The binder covers a patch of loops, strands and helical residues on the anaerobic ribonucleoside-triphosphate reductase activating protein, where aromatic and aliphatic side chains lie among charged ones. Every structure and binding outcome here comes from computation, not measurement.

Target sequence: MLRFVREDVVWQEVPHEVSLAYTIAGCPLRCPGCHSADTWNARQGRALSPAYLQRRLGDYAGLLSCVLFFGGEWQTAALLDCLRTARAAGLKTCLYTGLEEAPAALLPELTFVKTGAWRRERGGLDCPDTNQRFIRTADGAVLNHLFWR

Starting binder, an 87-residue minibinder: LEKPIRMLKNKLIELRKKYGSPEEIVKEAKKYAIKLFEKNKLSIMQASDVAIEAAKEAGMLKTPDGKLILLALMIALAKSYEEKLGQ

The two are predicted to dock like this:
């Protein structure tokens, strides 16, 4: 079962989408300087079941266009269940992972993926020199330019 | 971006006083915001910054109705930018 420490509606993390975002507990990468370091305890947060997600999507009355997961790929089967739930509701899906490549099993269920660990000296997606990539999975297009101001 | 933020904030306050319906507020706010953002040639990221800050300054994040209006407005803006911009 996935567990989340924060649920947010976000507008900038997936350009052109309005996303319900879950910050997933228990990240094994424990990246130095990680903005989500409070999520490293896998026992923190609330349970994120497919049923819970489905209810939350309904509470937004169809106003959302995407579901975003900050992490959770280390629990691939549980994340797949949530991704399929979001897609069955007609929403796009996105994963932010610190891995250089998303697990292949997740790719069919993802519309977008952001790869690459946070590296303070390289900056985030709004920095052209970042190691991070925001990718549309259908064609592999790197869409980092959408984050530049 | 201070000027677009102030203009959209003032418009949001005006619309919330004028209309009782969140649906009508969103409809009119979308029309205004699209024209404002086009005139100022804002990217999707800049437009998001402006809309979020304007709603925050208008006190909309403090009430359930205000949050719903912002959510609906952001969906409408995201859709408008996607349609124009596949570009």
């Amino acid at each position: 079962m996935l567990r989340f420490v924060r649920e947010d509606v976000v507008w900038q993390e997936v350009p052109h989408e309005v996303s319900l975002a879950y910050t997933i507990a228990g990240c094994p990468l424990r990246c130095p300087g990680c903005h989500s370091a409070d999520t490293w305890n896998a026992r923190q947060g609330r349970a994120l079941s497919p049923a819970y997600l489905q209810r939350r999507l309904g509470d937004y009355a169809g106003l959302l266009s995407c579901v975003l997961f900050f992490g959770g790929e280390w629990q691939t089967a549980a994340l797949l269940d949530c991704l399929r739930t979001a897609r069955a509701a007609g929403l796009k899906t996105c994963l932010y992972t610190g891995l250089e490549e998303a697990p292949a099993a997740l790719l069919p269920e993802l519309t977008f993926v952001k790869t690459g660990a946070w590296r303070r000296e390289r900056g985030g997606l709004d920095c052209p020199d970042t190691n991070q990539r925001f990718i549309r999975t259908a064609d592999g297009a790197v869409l980092n330019h959408l984050f530049w101001r | 971006l201070e000027k677009p933020i102030r203009m959209l904030k003032n418009k949001l306050i005006e619309l919330r006083k004028k209309y009782g319906s969140p649906e009508e507020i969103v409809k009119e706010a979308k029309k205004y915001a699209i024209k404002l953002f086009e005139k100022n040639k804002l990217s999707i990221m800049q437009a998001s910054d402006v809309a979020i800050e304007a709603a925050k300054e208008a006190g909309m994040l403090k009430t359930p109705d205000g949050k719903l209006i912002l959510l609906a407005l952001m969906i409408a803006l995201a859709k408008s930018y996607e349609e124009k911009l596949g570009q």

Each variant makes replacements in the template, the best binder so far, which is initially the starting design.

## Variant 1

Problem: Asp49, on binder helix 3, hydrogen-bonds to target Gln12 and forms a salt bridge with target Arg149. What does p.Asp49Trp do?

Solution: It is expected to reduce affinity and is set aside. No reliable pose emerges, but tryptophan cannot keep the salt bridge and may crowd this polar site.

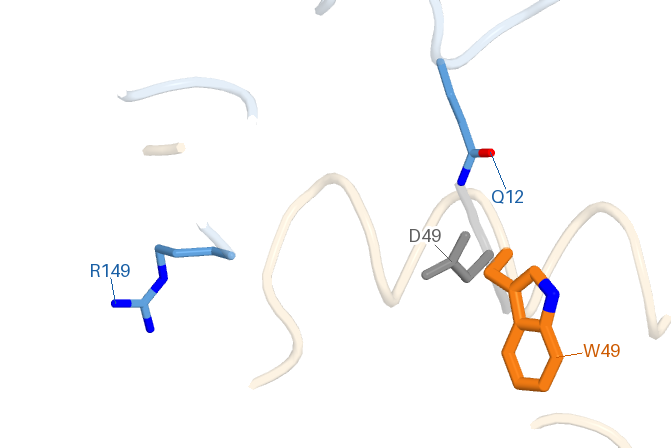
p.Asp49Trp beside target Gln12 and Arg149, with the old side chain gray, the new one orange and target residues blue. Each close-up shows one of several predicted models, with close polar atoms joined by dashes; some don't hold up in repeat predictions, and the text doesn't count them.

## Variant 2

Problem: Binder Ile44 (helix 3) rests on target His16, and binder Leu71 (helix 4) on target Tyr60. How does p.Ile44Val + p.Leu71Val fare?

Solution: This is a poorer predicted binder, so the template stays. Its placement is uncertain; shortening both side chains may sacrifice hydrophobic contact, though neither can be blamed alone.

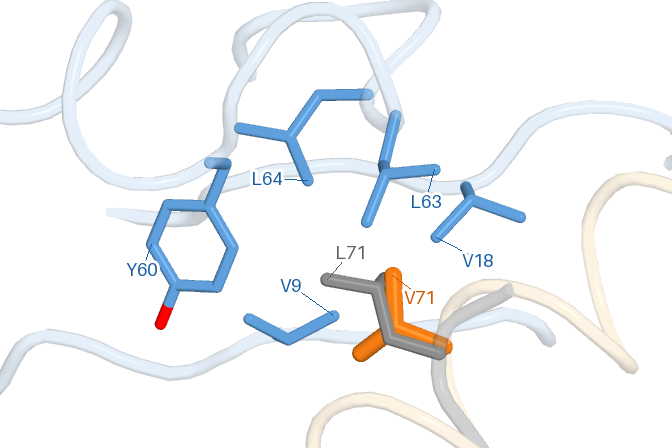
p.Leu71Val near target Val9, Tyr60 and Leu63.

## Variant 3

Problem: On binder helix 4, Leu70 touches target Trp11, Tyr81 has no steady partner, and Glu82 pairs with target Lys92 while lying near the like-charged target Glu17. What follows from p.Leu70Ala + p.Tyr81Glu + p.Glu82Asp?

Solution: Predicted affinity falls, and all three are dropped. Without a dependable pose, lost packing and extra negative charge near target Glu17 are only possible causes.

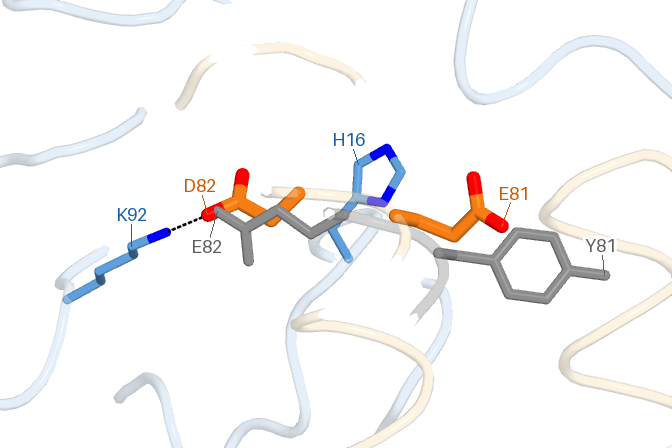
p.Tyr81Glu + p.Glu82Asp with target His16 and Lys92.

## Variant 4

Problem: Binder Met45 (helix 3) lies against target Gln12, Phe147 and Arg149, and binder Met74 (helix 4) against target Trp11. What about p.Met45Phe + p.Met74Lys?

Solution: The pair is expected to reduce affinity and is discarded. The new contacts are unresolved. A rigid ring may fit less well than flexible methionine, or lysine's charge may be costly to bury.

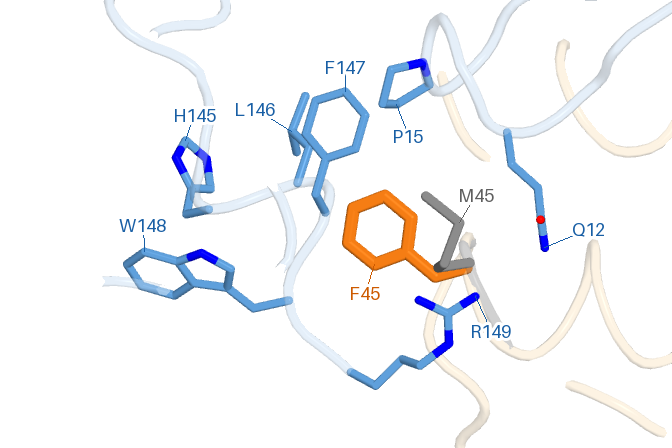
p.Met45Phe, laid onto the template's pose, near target Gln12, Phe147 and Arg149.

## Variant 5

Problem: With binder Met45 on target Gln12, Phe147 and Arg149, and binder Leu71 on target Tyr60, what comes of p.Met45Tyr + p.Leu71Glu?

Solution: A poorer predicted binder results, leaving the template unchanged. It docks without confidence, perhaps because of tyrosine's bulk or glutamate's charge in a hydrophobic spot.

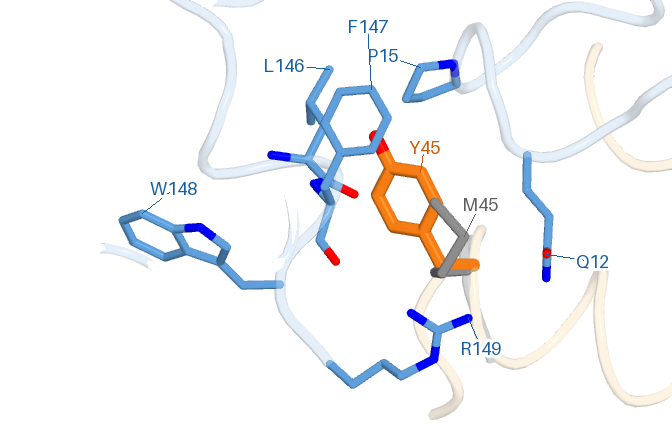
p.Met45Tyr, overlaid on the template's pose, near target Gln12, Phe147 and Arg149.

## Variant 6

Problem: Binder Asp49 and Glu82 form salt bridges with target Arg149 and Lys92, respectively. How does p.Asp49Ser + p.Glu82Gln compare?

Solution: Affinity is expected to drop, and neither is kept. No clear pose forms. Neutral side chains give up both bridges, and variant 1 also suggests that binder Asp49 matters.

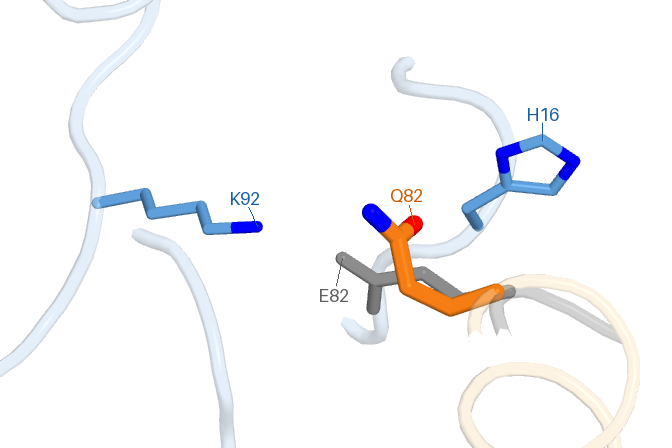
p.Glu82Gln, laid onto the template's pose, with target His16 and Lys92.

## Variant 7

Problem: Binder Met45 meets target Gln12, Phe147 and Arg149, while binder Ala78 (helix 4) meets target His16. What does p.Met45Gln + p.Ala78Thr bring?

Solution: It gives a poorer predicted binder and is not adopted. The pose is unreliable; glutamine may pack less well, or threonine may need too much room.

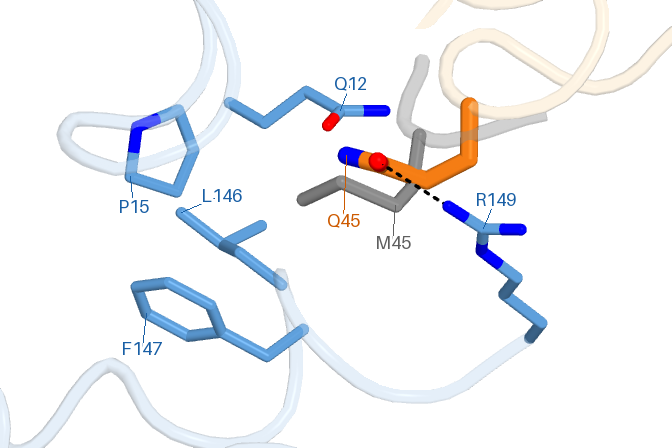
p.Met45Gln near target Gln12, Pro15, Phe147 and Arg149.

## Variant 8

Problem: Along binder helix 4, Leu71 touches target Tyr60, Ile75 touches target Val18 and Leu63, and Glu82 sits near target Glu17 and Lys92. What about p.Leu71Val + p.Ile75His + p.Glu82Arg?

Solution: This is a better predicted binder and becomes the template. Binder Val71, Ala72 and His75 gather on target Leu63, whose backbone hydrogen-bonds to the histidine, and binder Met45 gains target Pro15. Binder Arg82 lies against target His16, bonds to its backbone and forms a salt bridge with target Glu17. That attraction may outweigh repulsion from target Lys92, although no replacement is tested alone.

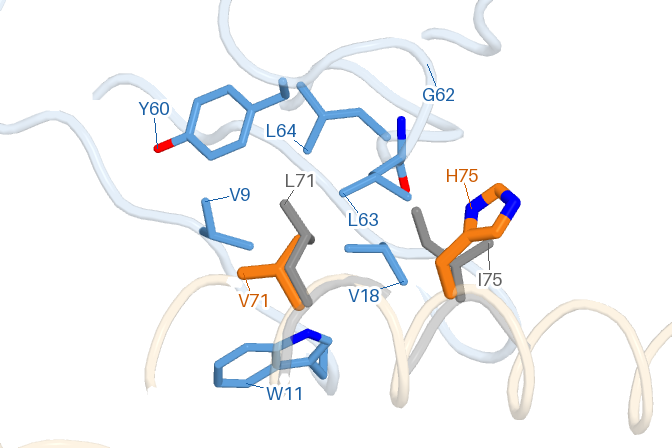
p.Leu71Val + p.Ile75His around target Val18, Tyr60 and Leu63.

## Variant 9

Problem: Binder Ile44 contacts only target His16. What happens with p.Ile44Trp?

Solution: It is expected to enhance affinity greatly and joins the template. The tryptophan covers target Pro15 and His16 and hydrogen-bonds to the backbone of target Trp11. Binder Ala78 and Tyr81 also reach target Glu17 and His16, respectively. The indole probably suits this loop by combining a broad face with a hydrogen-bond donor, both of which isoleucine lacks.

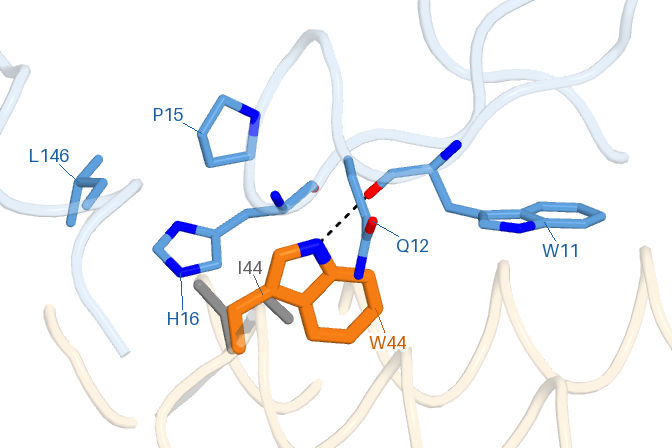
p.Ile44Trp beside target Trp11, Pro15 and His16.

## Variant 10

Problem: Binder Val71 leans on target Leu63. What does the reversal p.Val71Leu do?

Solution: Predicted affinity is about the same, so valine stays. Leucine reaches target Tyr60 as well as Leu63, but either aliphatic side chain seems sufficient here.

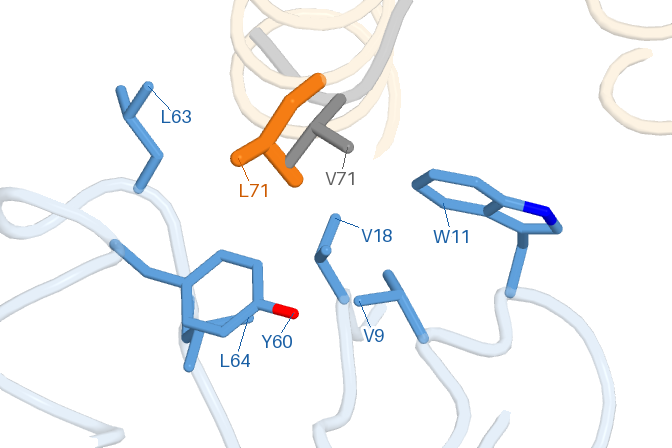
p.Val71Leu with target Tyr60 and Leu63.

## Variant 11

Problem: Binder Ala72, on helix 4, also touches target Leu63. How does p.Ala72Met fare?

Solution: It is a comparable predicted binder, and alanine remains. Methionine finds only the same partner, so its extra length apparently adds little.

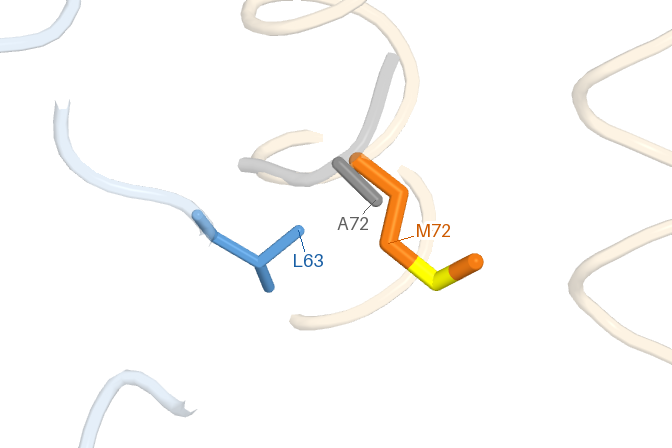
p.Ala72Met beside target Leu63.

## Variant 12

Problem: Binder Met45 nestles among target Gln12, Pro15, Phe147 and Arg149, and binder Arg82 engages target His16 and Glu17. What follows from p.Met45Gln + p.Arg82Leu?

Solution: The pair is expected to reduce affinity and is dropped. Glutamine adds a hydrogen bond to the backbone of target Gln12 but loses target Pro15. Leucine still touches target His16, without the backbone bond or salt bridge, and binder Ala78 leaves target Glu17. Either replacement could be responsible.

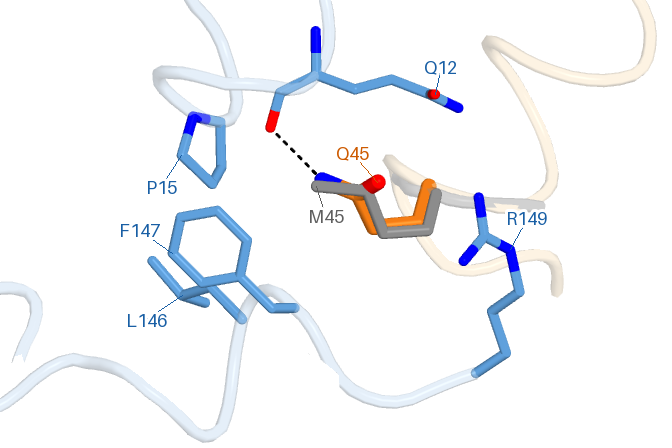
p.Met45Gln among target Gln12, Pro15, Phe147 and Arg149.

## Variant 13

Problem: Binder His75 rests on target Leu63 and hydrogen-bonds to its backbone. What does p.His75Phe change?

Solution: Expected affinity hardly moves, and histidine is retained. Phenylalanine spreads over target Leu63, Leu64 and Ser65, perhaps offsetting the loss of both the hydrogen bond and binder Val71's contact with target Leu63.

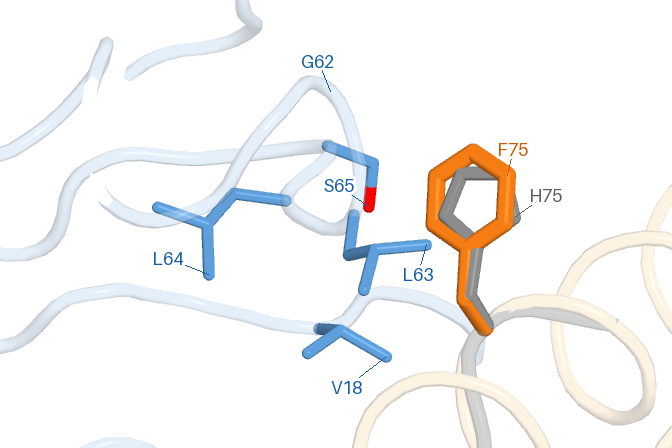
p.His75Phe near target Leu63, Leu64 and Ser65.

## Variant 14

Problem: Gln87, the binder's C-terminal residue, touches target Leu146. What about p.Gln87Glu?

Solution: Predicted binding is similar, and the template stands. Glutamate holds no steady contact, suggesting that this chain end contributes little.

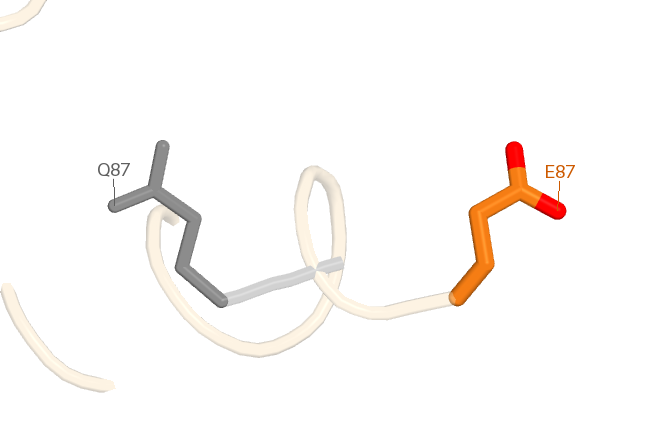
p.Gln87Glu, with the template laid onto the new pose and no target residue close enough to draw.

## Variant 15

Problem: Binder Gln46, on helix 3, lies against target Arg149. How does p.Gln46Val compare?

Solution: It leaves expected affinity essentially unchanged and is not kept. Valine touches the same arginine, so this contact probably does not need an amide.

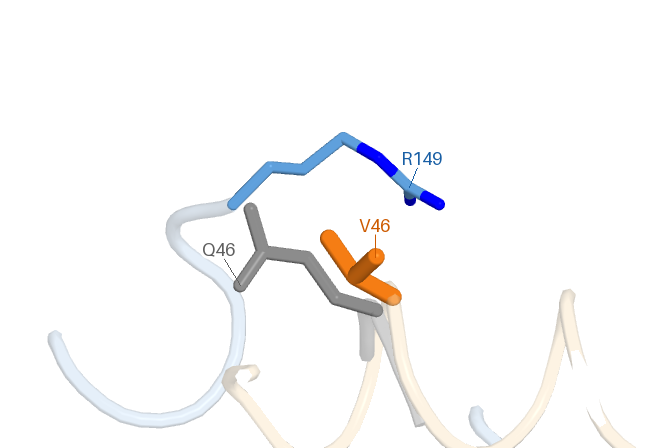
p.Gln46Val beside target Arg149.

## Variant 16

Problem: Binder Ser43, in the loop before helix 3, grazes target Trp148 and Arg149, while binder Ile52, within that helix, sits on target Trp11. What comes of p.Ser43Asn + p.Ile52Thr?

Solution: A better predicted binder emerges and becomes the template. Asparagine hydrogen-bonds to the backbone of target Trp148, and threonine to target Trp11. Binder Val71 gains target Val9, while binder Ala72 leaves target Leu63. The new hydrogen bonds plausibly explain the gain, though their shares are unknown.

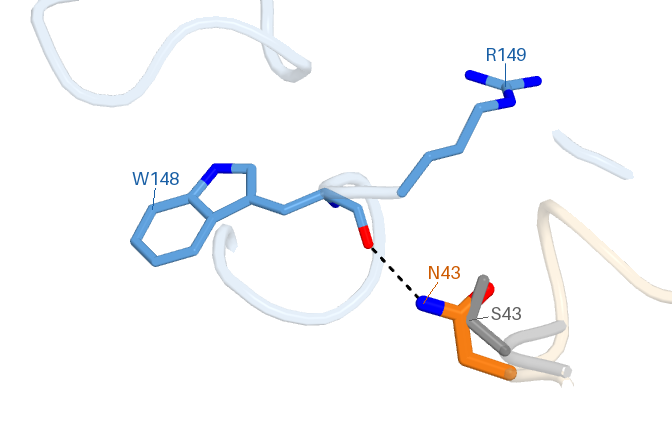
p.Ser43Asn with target Trp148 and Arg149.

## Variant 17

Problem: Binder Leu70 and Met74 both press on target Trp11. What does p.Leu70Val + p.Met74Trp do?

Solution: This is a poorer predicted binder, so neither is carried forward. The new tryptophan keeps contact with target Trp11, but valine only brushes it. Binder Ser48 and Ala72 pick up target Gln12 and Leu63, respectively. Those gains may not make up for valine's short reach or tryptophan's bulk.

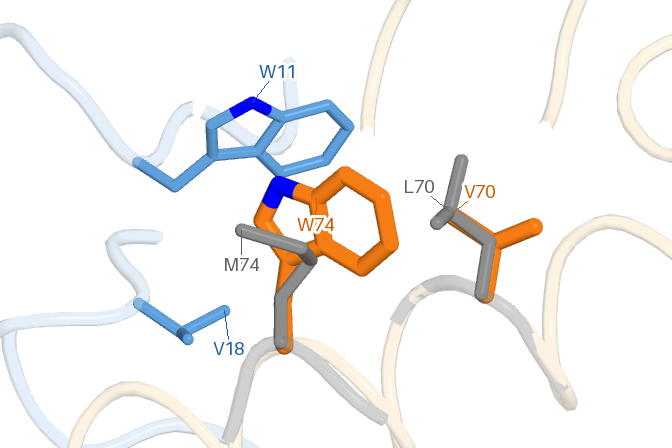
p.Leu70Val + p.Met74Trp near target Trp11 and Val18.

## Variant 18

Problem: Binder Asn43 hydrogen-bonds to the backbone of target Trp148. What happens with p.Asn43Thr?

Solution: Predicted affinity stays about level, and asparagine remains. Threonine merely skims target Trp148 and Arg149, so the bond appears dispensable. This hints, without proving, that binder Thr52 matters more in variant 16.

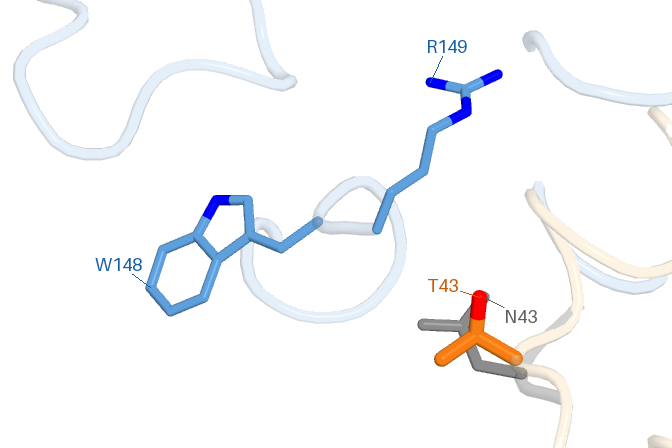
p.Asn43Thr beside target Trp148 and Arg149.

## What the predictions favor

The best design overall is variant 16, a far better predicted binder than the start. It carries p.Ser43Asn + p.Ile44Trp + p.Ile52Thr + p.Leu71Val + p.Ile75His + p.Glu82Arg.

Final sequence: LEKPIRMLKNKLIELRKKYGSPEEIVKEAKKYAIKLFEKNKLNWMQASDVATEAAKEAGMLKTPDGKLILVALMHALAKSYREKLGQ

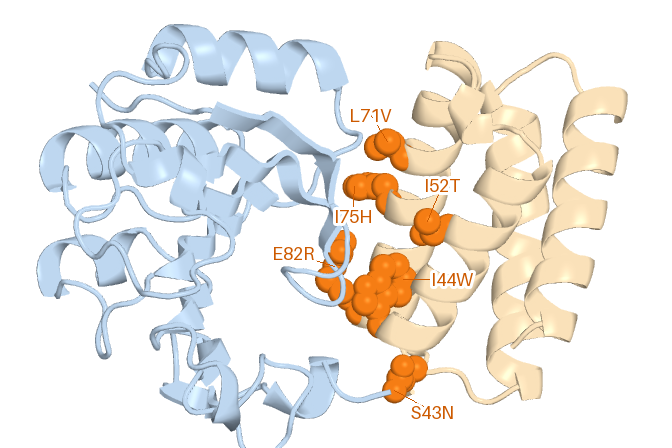
The whole final complex, with the target pale blue, the binder pale orange and side chains that differ from the start as orange spheres.

Binder helices 3 and 4 carry the interface. The predictions most clearly favor tryptophan at binder position 44, where it both covers and hydrogen-bonds to the target loop from Trp11 to His16. They also favor aspartate at 49, facing target Gln12 and Arg149.

Evidence from combined replacements supports flexible methionine at binder position 45, small alanine at 78, and arginine at 82 beside target His16 and Glu17. Around target Trp11, it supports binder Leu70 and Met74 for packing and Thr52 for a hydrogen bond. The binder has more freedom near target Leu63, with valine or leucine at 71 and histidine or phenylalanine at 75, and positions 43, 46, 72 and 87 each tolerate an alternative.

The predictions argue against a bulky aromatic at binder position 49. Less certainly, they disfavor removing its negative charge, placing rings or glutamine at 45, shortening 70, putting charges at 71 or 74, enlarging 74 or 78, and trading the arginine at 82 for leucine.